# Designing a minibinder for the ribonuclease P protein

The surface this binder covers belongs to the ribonuclease P protein component from Bacteroidota. It combines a helix bearing hydrophobic side chains, an exposed strand edge, and many positively charged lysines and arginines. The 87-residue minibinder lays two helices across it and pairs a short terminal strand with the target's strand.

Target: MADNSGSPDLLFAQTFSKDEKLTSKKAISLLFKEGKSFFKYPYKLIYSVTPAESQLPKVLISIPKKNFKKAVDRNKLKRQTREIYRKNKFLFGQEEEKFIPNHLGFIYVGKEKEDFSVLERSIIKLLKMFISKSKK

Starting binder: EEEEVEIGEDESPENMEEILEFQIFMREFAKAIEEIERLMKIIEILKELGGGDPEIQELIFELIRKIRELEEIMEELLDEYDIEIIN

Predicted structure:
Amino acid sequence: MADNSGSPDLLFAQTFSKDEKLTSKKAISLLFKEGKSFFKYPYKLIYSVTPAESQLPKVLISIPKKNFKKAVDRNKLKRQTREIYRKNKFLFGQEEEKFIPNHLGFIYVGKEKEDFSVLERSIIKLLKMFISKSKK
Amino acid sequence: EEEEVEIGEDESPENMEEILEFQIFMREFAKAIEEIERLMKIIEILKELGGGDPEIQELIFELIRKIRELEEIMEELLDEYDIEIIN
């Protein structure tokens, strides 16, 4: 006996296709597929080739679980990364004619937590490397 | 005074495993999105061909279930790599 309690249209409406989450995942996918990168231990910076609609990129942070099984450790690194970026995002506003990517990603690739000063030097260096390259 | 490190130095043996694994993750994530988009186009075509046909409806359900499986894989990847987006 056929069960018609779940129409395809209703089920499809419950997928990502009708949700803002799919739009965000498409943007992340494009960053991952076509993005370019810089490296300064312990971070890898990736950036989209798609320009931002605003004066600042949306920022992605990744602390992979492989080397950091405890959420408290990953959350601390994320907070430190966010703080360093927020303190230094003004660097994007100092140049009037530069490319602002739609997304910017900081990927932690170290096997251990590093001191805040190491994290800070890496992120500042990566931001400066990007800004320098994006000048004409 | 330390000079800027070029992109070539991200080939350091100490971090190569983590870099390669993230590259694999990036590819798998992008492949999942591409497959979802392909399946959505097929579903649209099937709806145009016969939205009232029970066999076409069954196929549409199967494709939607596959889309949901891909969405689950993507969420698991985002969780394994602990992705956070800020603005």

Every structure and outcome here is computed, and none has been confirmed by experiment. Each variant is built on the best design so far and compared with it.

## K47->F/I86->L

What is the expected binding outcome of K47->F/I86->L?

Result: Probably unchanged binding. In the binder's first helix, F47 trades a salt bridge with target D9 for packing against P8 and D9. In its strand, L86 keeps the backbone hydrogen bond to target V59 and also reaches I61. The extra packing brings no net gain, so the starting design stays.

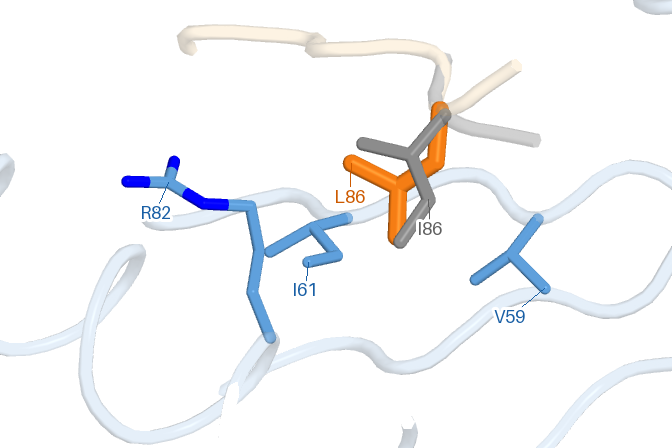
I86->L beside target V59, I61 and R82, with the old side chain gray, the new one orange and target residues blue. Each close-up shows one of several predicted models, with close polar atoms joined by dashes; a bond that most other predictions lack is treated as absent in the text.

## E14->M/F29->L

Is the E14->M/F29->L variant predicted to bind worse than the best design so far?

Result: Yes, worse. Binder F29, in the first helix, lies against target K25, I28, S29 and F32, whereas leucine reaches only S29. Position 14 has little contact either way, though neighbouring N15 loses its hold on target Y41 and V109. The missing ring is a likely cause, and the variant is dropped.

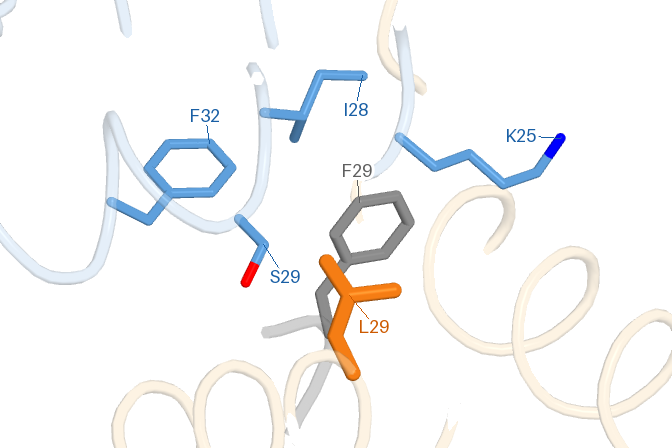
F29->L with target K25, I28, S29 and F32.

## F29->Y/I86->L

Hypothetically, would F29->Y/I86->L make this binder worse or better at binding?

Result: Neither, by prediction. Tyrosine keeps an aromatic ring at binder position 29 and touches the same target residues as phenylalanine, so the site seems to accept the added hydroxyl. Binder L86 again reaches target I61 without evident benefit. Neither change is kept.

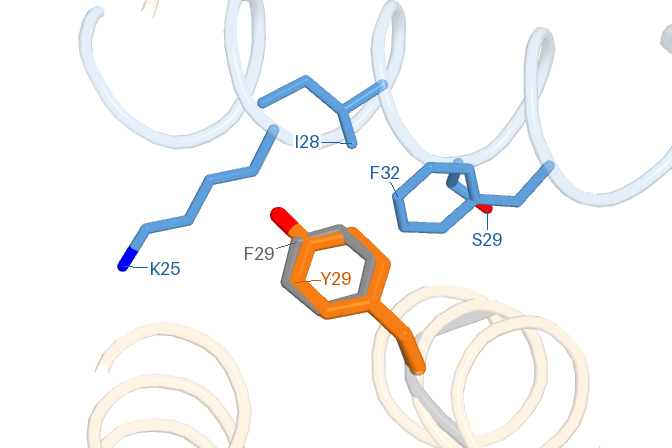
F29->Y with target K25, I28, S29 and F32.

## Q23->R/E71->A

What should we expect for binding from Q23->R/E71->A?

Result: Probably no change. Binder Q23 only grazes target K44, and arginine puts a like charge beside that lysine. In the second helix, A71 meets target F16 where glutamate had no stable contact, while binder I43 loses target F12. These effects may be small or may cancel, and the starting design remains.

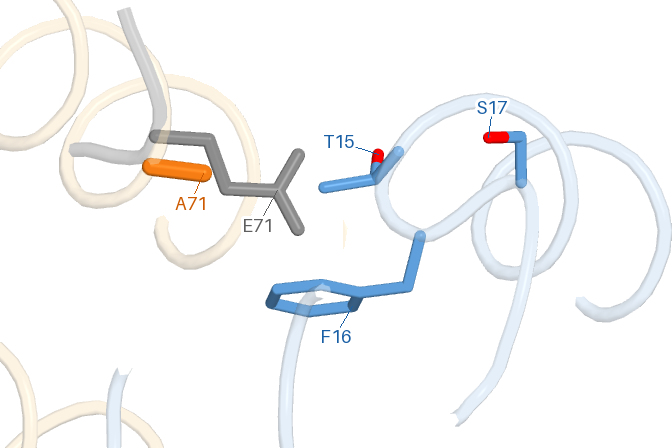
E71->A near target T15, F16 and S17.

## E34->A/E80->Q

Is E34->A/E80->Q expected to bind worse than the best design so far?

Result: No, they are comparable. Alanine removes the salt bridge from binder position 34 to target K33, which suggests that this pairing is dispensable. Binder Q80 keeps its hydrogen bond to target K65, since a bond between backbones needs no side-chain charge. The changes are not retained.

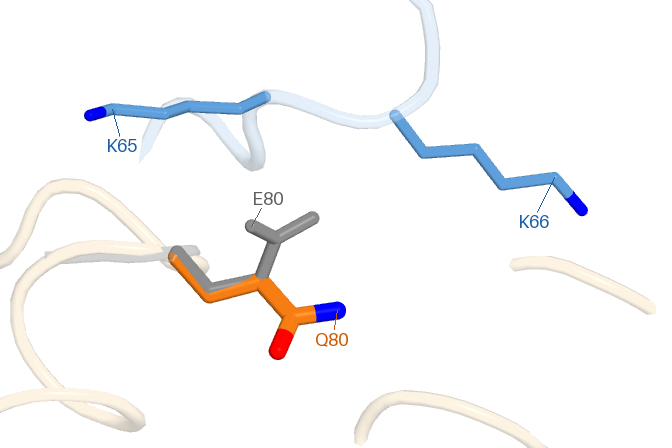
E80->Q beside target K65 and K66.

## E84->M/N87->Q

Would E84->M/N87->Q weaken or strengthen predicted binding?

Result: Neither. In the binder's strand, M84 gives up salt bridges to target K78 and R82, but still rests against K78 and bonds to the backbone of I61. The terminal residue 87 only brushes the target in either form. Strand pairing may matter more here than charge, and the starting design stays.

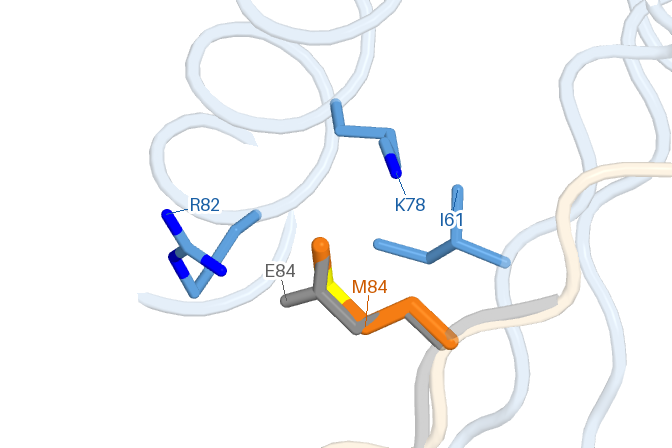
E84->M with target I61, K78 and R82.

## A30->V/I36->V

What is the expected effect on binding of A30->V/I36->V?

Result: Probably improved binding. In the binder's first helix, A30 hardly reaches the target, while the larger valine sits against target S29, F32 and K33. Position 36 has no lasting contact before or after, and binder I85 gains target L60. Filling the space beside target F32 is the likelier explanation, although the changes are not tested apart. Both are carried forward.

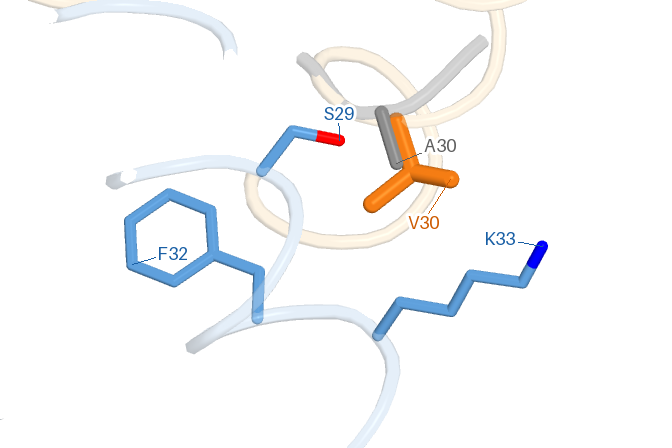
A30->V with target S29, F32 and K33.

## E2->L/E71->L

Does E2->L/E71->L bind worse in the model than the best design so far?

Result: No, about the same. Binder position 2, in a loop, stays clear of the target. Binder E71 now lies near the like-charged target D19, and leucine removes that pairing and leans on K25. However, binder I33, E37 and M40 lose packing along the target's helix, perhaps offsetting any gain. The variant is set aside.

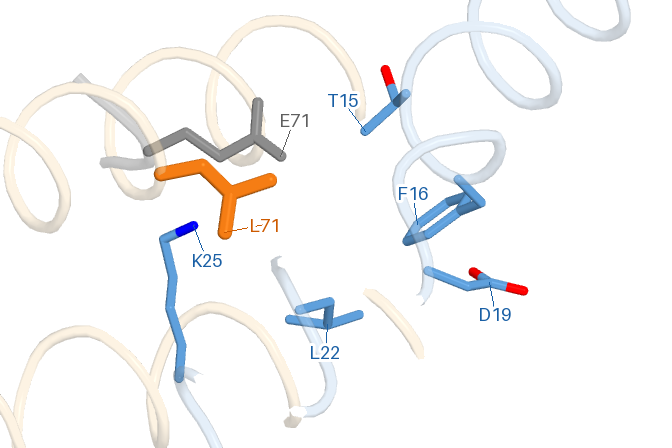
E71->L among target T15, F16, D19, L22 and K25.

## N15->A/E71->L

Hypothetically, would N15->A/E71->L hurt or help binding?

Result: Neither is predicted. Near the start of the binder's first helix, A15 gives up a hydrogen bond to the backbone of target V109 but nestles against F39, Y41 and V109. Binder L71 again meets target K25. Nonpolar contact may substitute for the lost bond, and the best design so far stands.

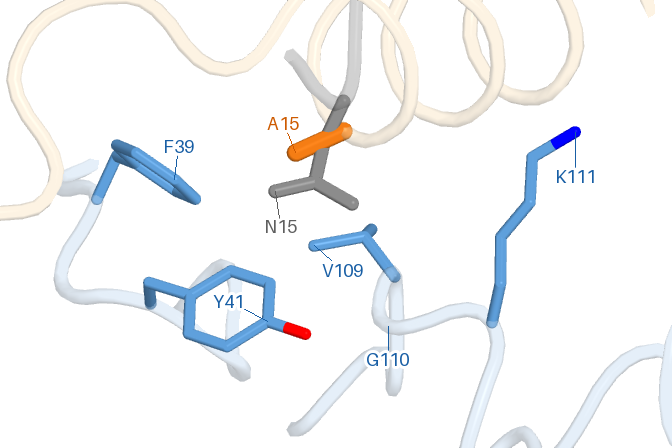
N15->A with target F39, Y41, V109, G110 and K111.

## E21->S/E84->R

What binding outcome is expected from E21->S/E84->R?

Result: Probably unchanged binding. Binder S21 loses touch with target K66, and R84 forfeits the salt bridges to target K78 and R82 while keeping its backbone bond to I61. Even a charge reversal is tolerated, perhaps because exposed ion pairs compete with water and contribute little. Neither change is adopted.

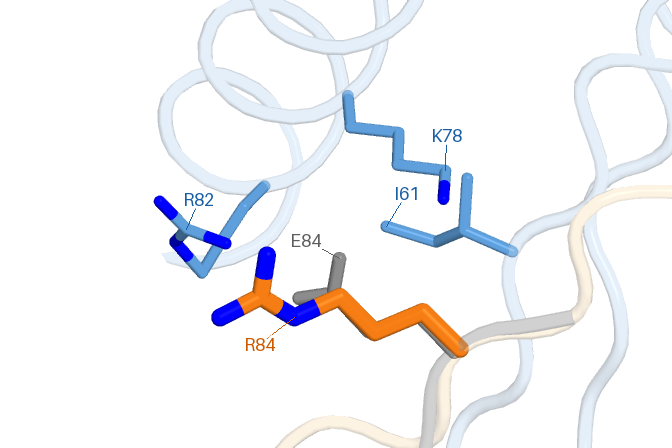
E84->R with target I61, K78 and R82.

## F29->Q/E71->T

Is F29->Q/E71->T predicted to bind worse than the best design so far?

Result: Yes, much worse. Polar Q29 only skims target S29, abandoning the ring's contacts with K25, I28 and F32. Binder T71 makes no stable contact, and binder N15 and E17 lose interactions further along the interface. Since other changes at 71 are tolerated, the loss of the ring is the main suspect. The variant is discarded.

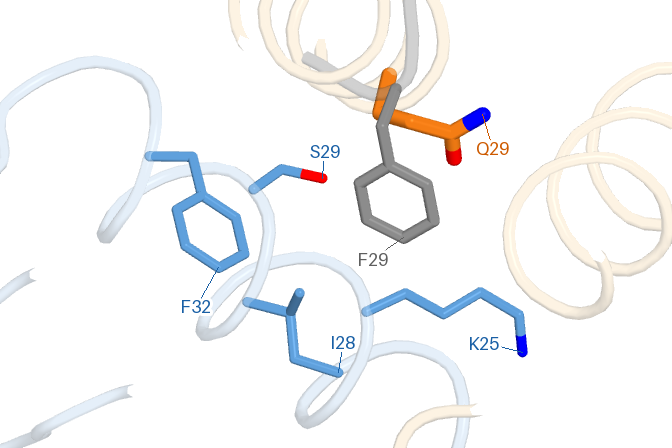
F29->Q with target K25, I28, S29 and F32.

## I33->M/Y81->M

Would I33->M/Y81->M make modelled binding worse or better?

Result: Better. Binder M33 keeps isoleucine's contacts with target K25 and S29 and extends to K26. At the end of the second helix, M81 exchanges tyrosine's packing on target P64 for F32, keeps the bond to S62 and adds a backbone bond to I63. Binder F22 shifts from target F32 to P64. Flexible methionines may fit these spaces more closely, though neither can be credited alone. Both are carried forward.

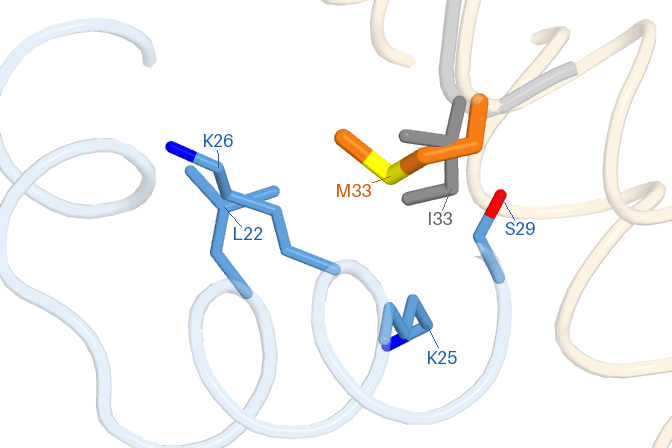
I33->M with target L22, K25, K26 and S29.

## E6->I/F29->Y

What is the expected binding outcome of E6->I/F29->Y?

Result: Probably no difference. Binder I6, in a loop, makes only glancing contact with target M129. Binder Y29 no longer packs against target K25 but still covers I28, S29 and F32, again suggesting that either ring can serve. The changes are left behind.

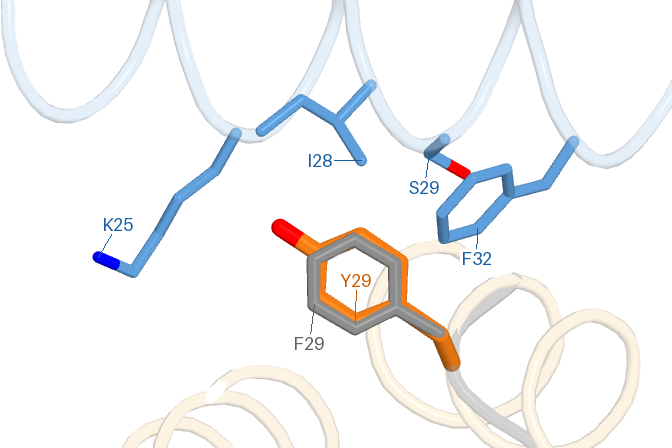
F29->Y with target K25, I28, S29 and F32.

## E71->Q/E84->V

Should E71->Q/E84->V be expected to bind worse than the best design so far?

Result: No, they are comparable. Binder E71 now touches target F16 and forms a salt bridge with K25, and glutamine gives up both. Binder V84 loses the bridge to target R82 but preserves strand pairing, which suits a branched residue. Neither charge appears essential, and the variant is not kept.

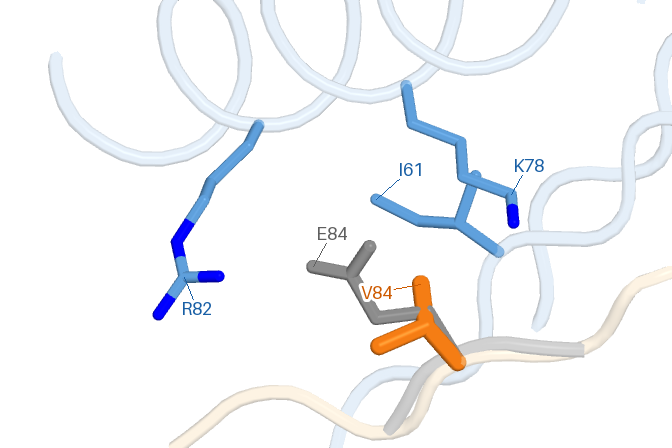
E84->V with target I61, K78 and R82.

## F29->W/M33->Y

Hypothetically, would F29->W/M33->Y make binding worse or better?

Result: Worse, by prediction. Binder W29 and Y33 touch the same target residues as their predecessors, but binder E75 loses its packing and salt bridge with target K25. Two bulkier side chains a helical turn apart may crowd this site, though the contacts do not show which is responsible. The variant is dropped.

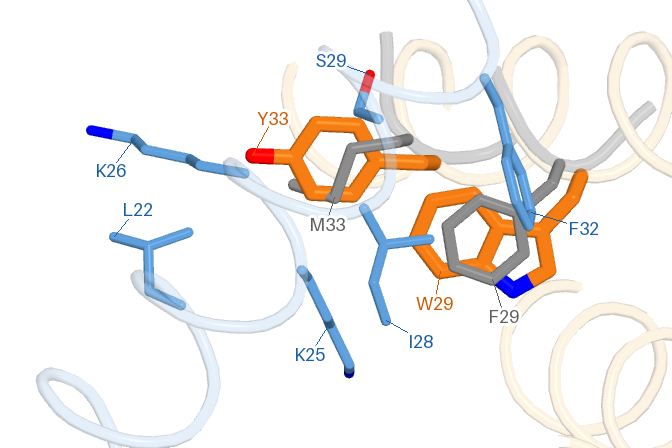
F29->W/M33->Y with target L22, K25, K26, I28, S29 and F32.

## E71->L/I86->L

What should we expect for binding from E71->L/I86->L?

Result: Probably unchanged binding. Binder L71 stays against target F16 and replaces the salt bridge to K25 with packing, which a lysine's long carbon chain allows. Binder L86 once more adds target I61. These look like even trades, and neither is retained.

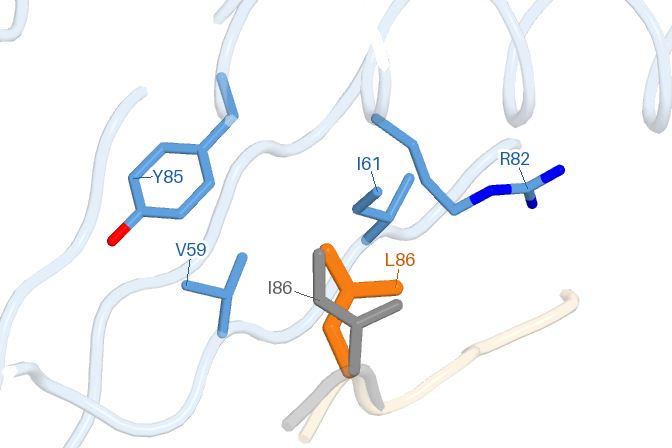
I86->L with target V59, I61, R82 and Y85.

## G8->A/F22->T

Is G8->A/F22->T predicted to bind worse than the best design so far?

Result: Yes, worse. Binder F22 spans target S62, P64 and I107. The smaller threonine keeps I107, reaches V109 and hydrogen bonds to K44, but leaves S62 and P64. Loop residue A8 gains a backbone bond to target F39 and packs nearby, while binder E17 and I19 lose contacts. The new interactions may fail to replace the ring's packing, although a shifted loop could also contribute. The variant is not kept.

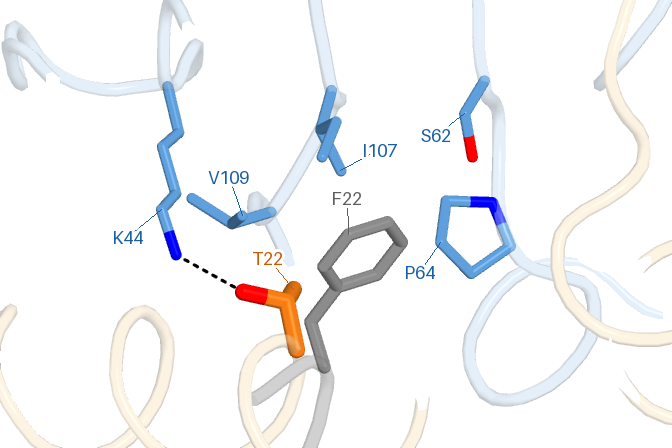
F22->T with target K44, S62, P64, I107 and V109.

## What this target wants

The best design overall carries A30->V/I36->V/I33->M/Y81->M. Its modelled interface is confident, and it is predicted to bind far better than the start.

Final binder: EEEEVEIGEDESPENMEEILEFQIFMREFVKAMEEVERLMKIIEILKELGGGDPEIQELIFELIRKIRELEEIMEELLDEMDIEIIN

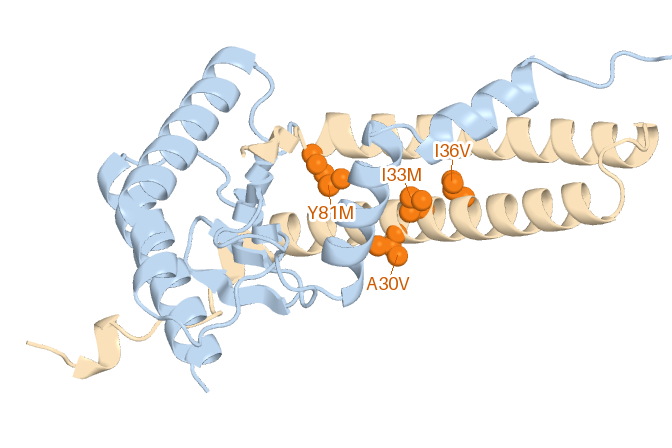
The final complex, with the target pale blue, the binder pale orange and side chains that differ from the start as orange spheres.

The predictions favor close hydrophobic packing on the target's helix from K25 to K33. Binder position 29 is best served by phenylalanine or tyrosine over target I28 and F32, with valine at 30 and methionines at 33 and 81 around it. Phenylalanine at binder position 22 appears useful against target S62, P64 and I107.

The binder's strand pairs with target V59 and I61 through the backbone at positions 86 and 84. Isoleucine or leucine suits 86, while 84 accepts varied side chains. Despite the target's positive charge, salt bridges from binder positions 21, 34, 71 and 84 can be lost without a clear predicted cost.

Although each comes paired with another change, the substitutions the predictions argue against are leucine or glutamine at binder position 29, threonine at 22, and bulkier rings at 29 and 33 together.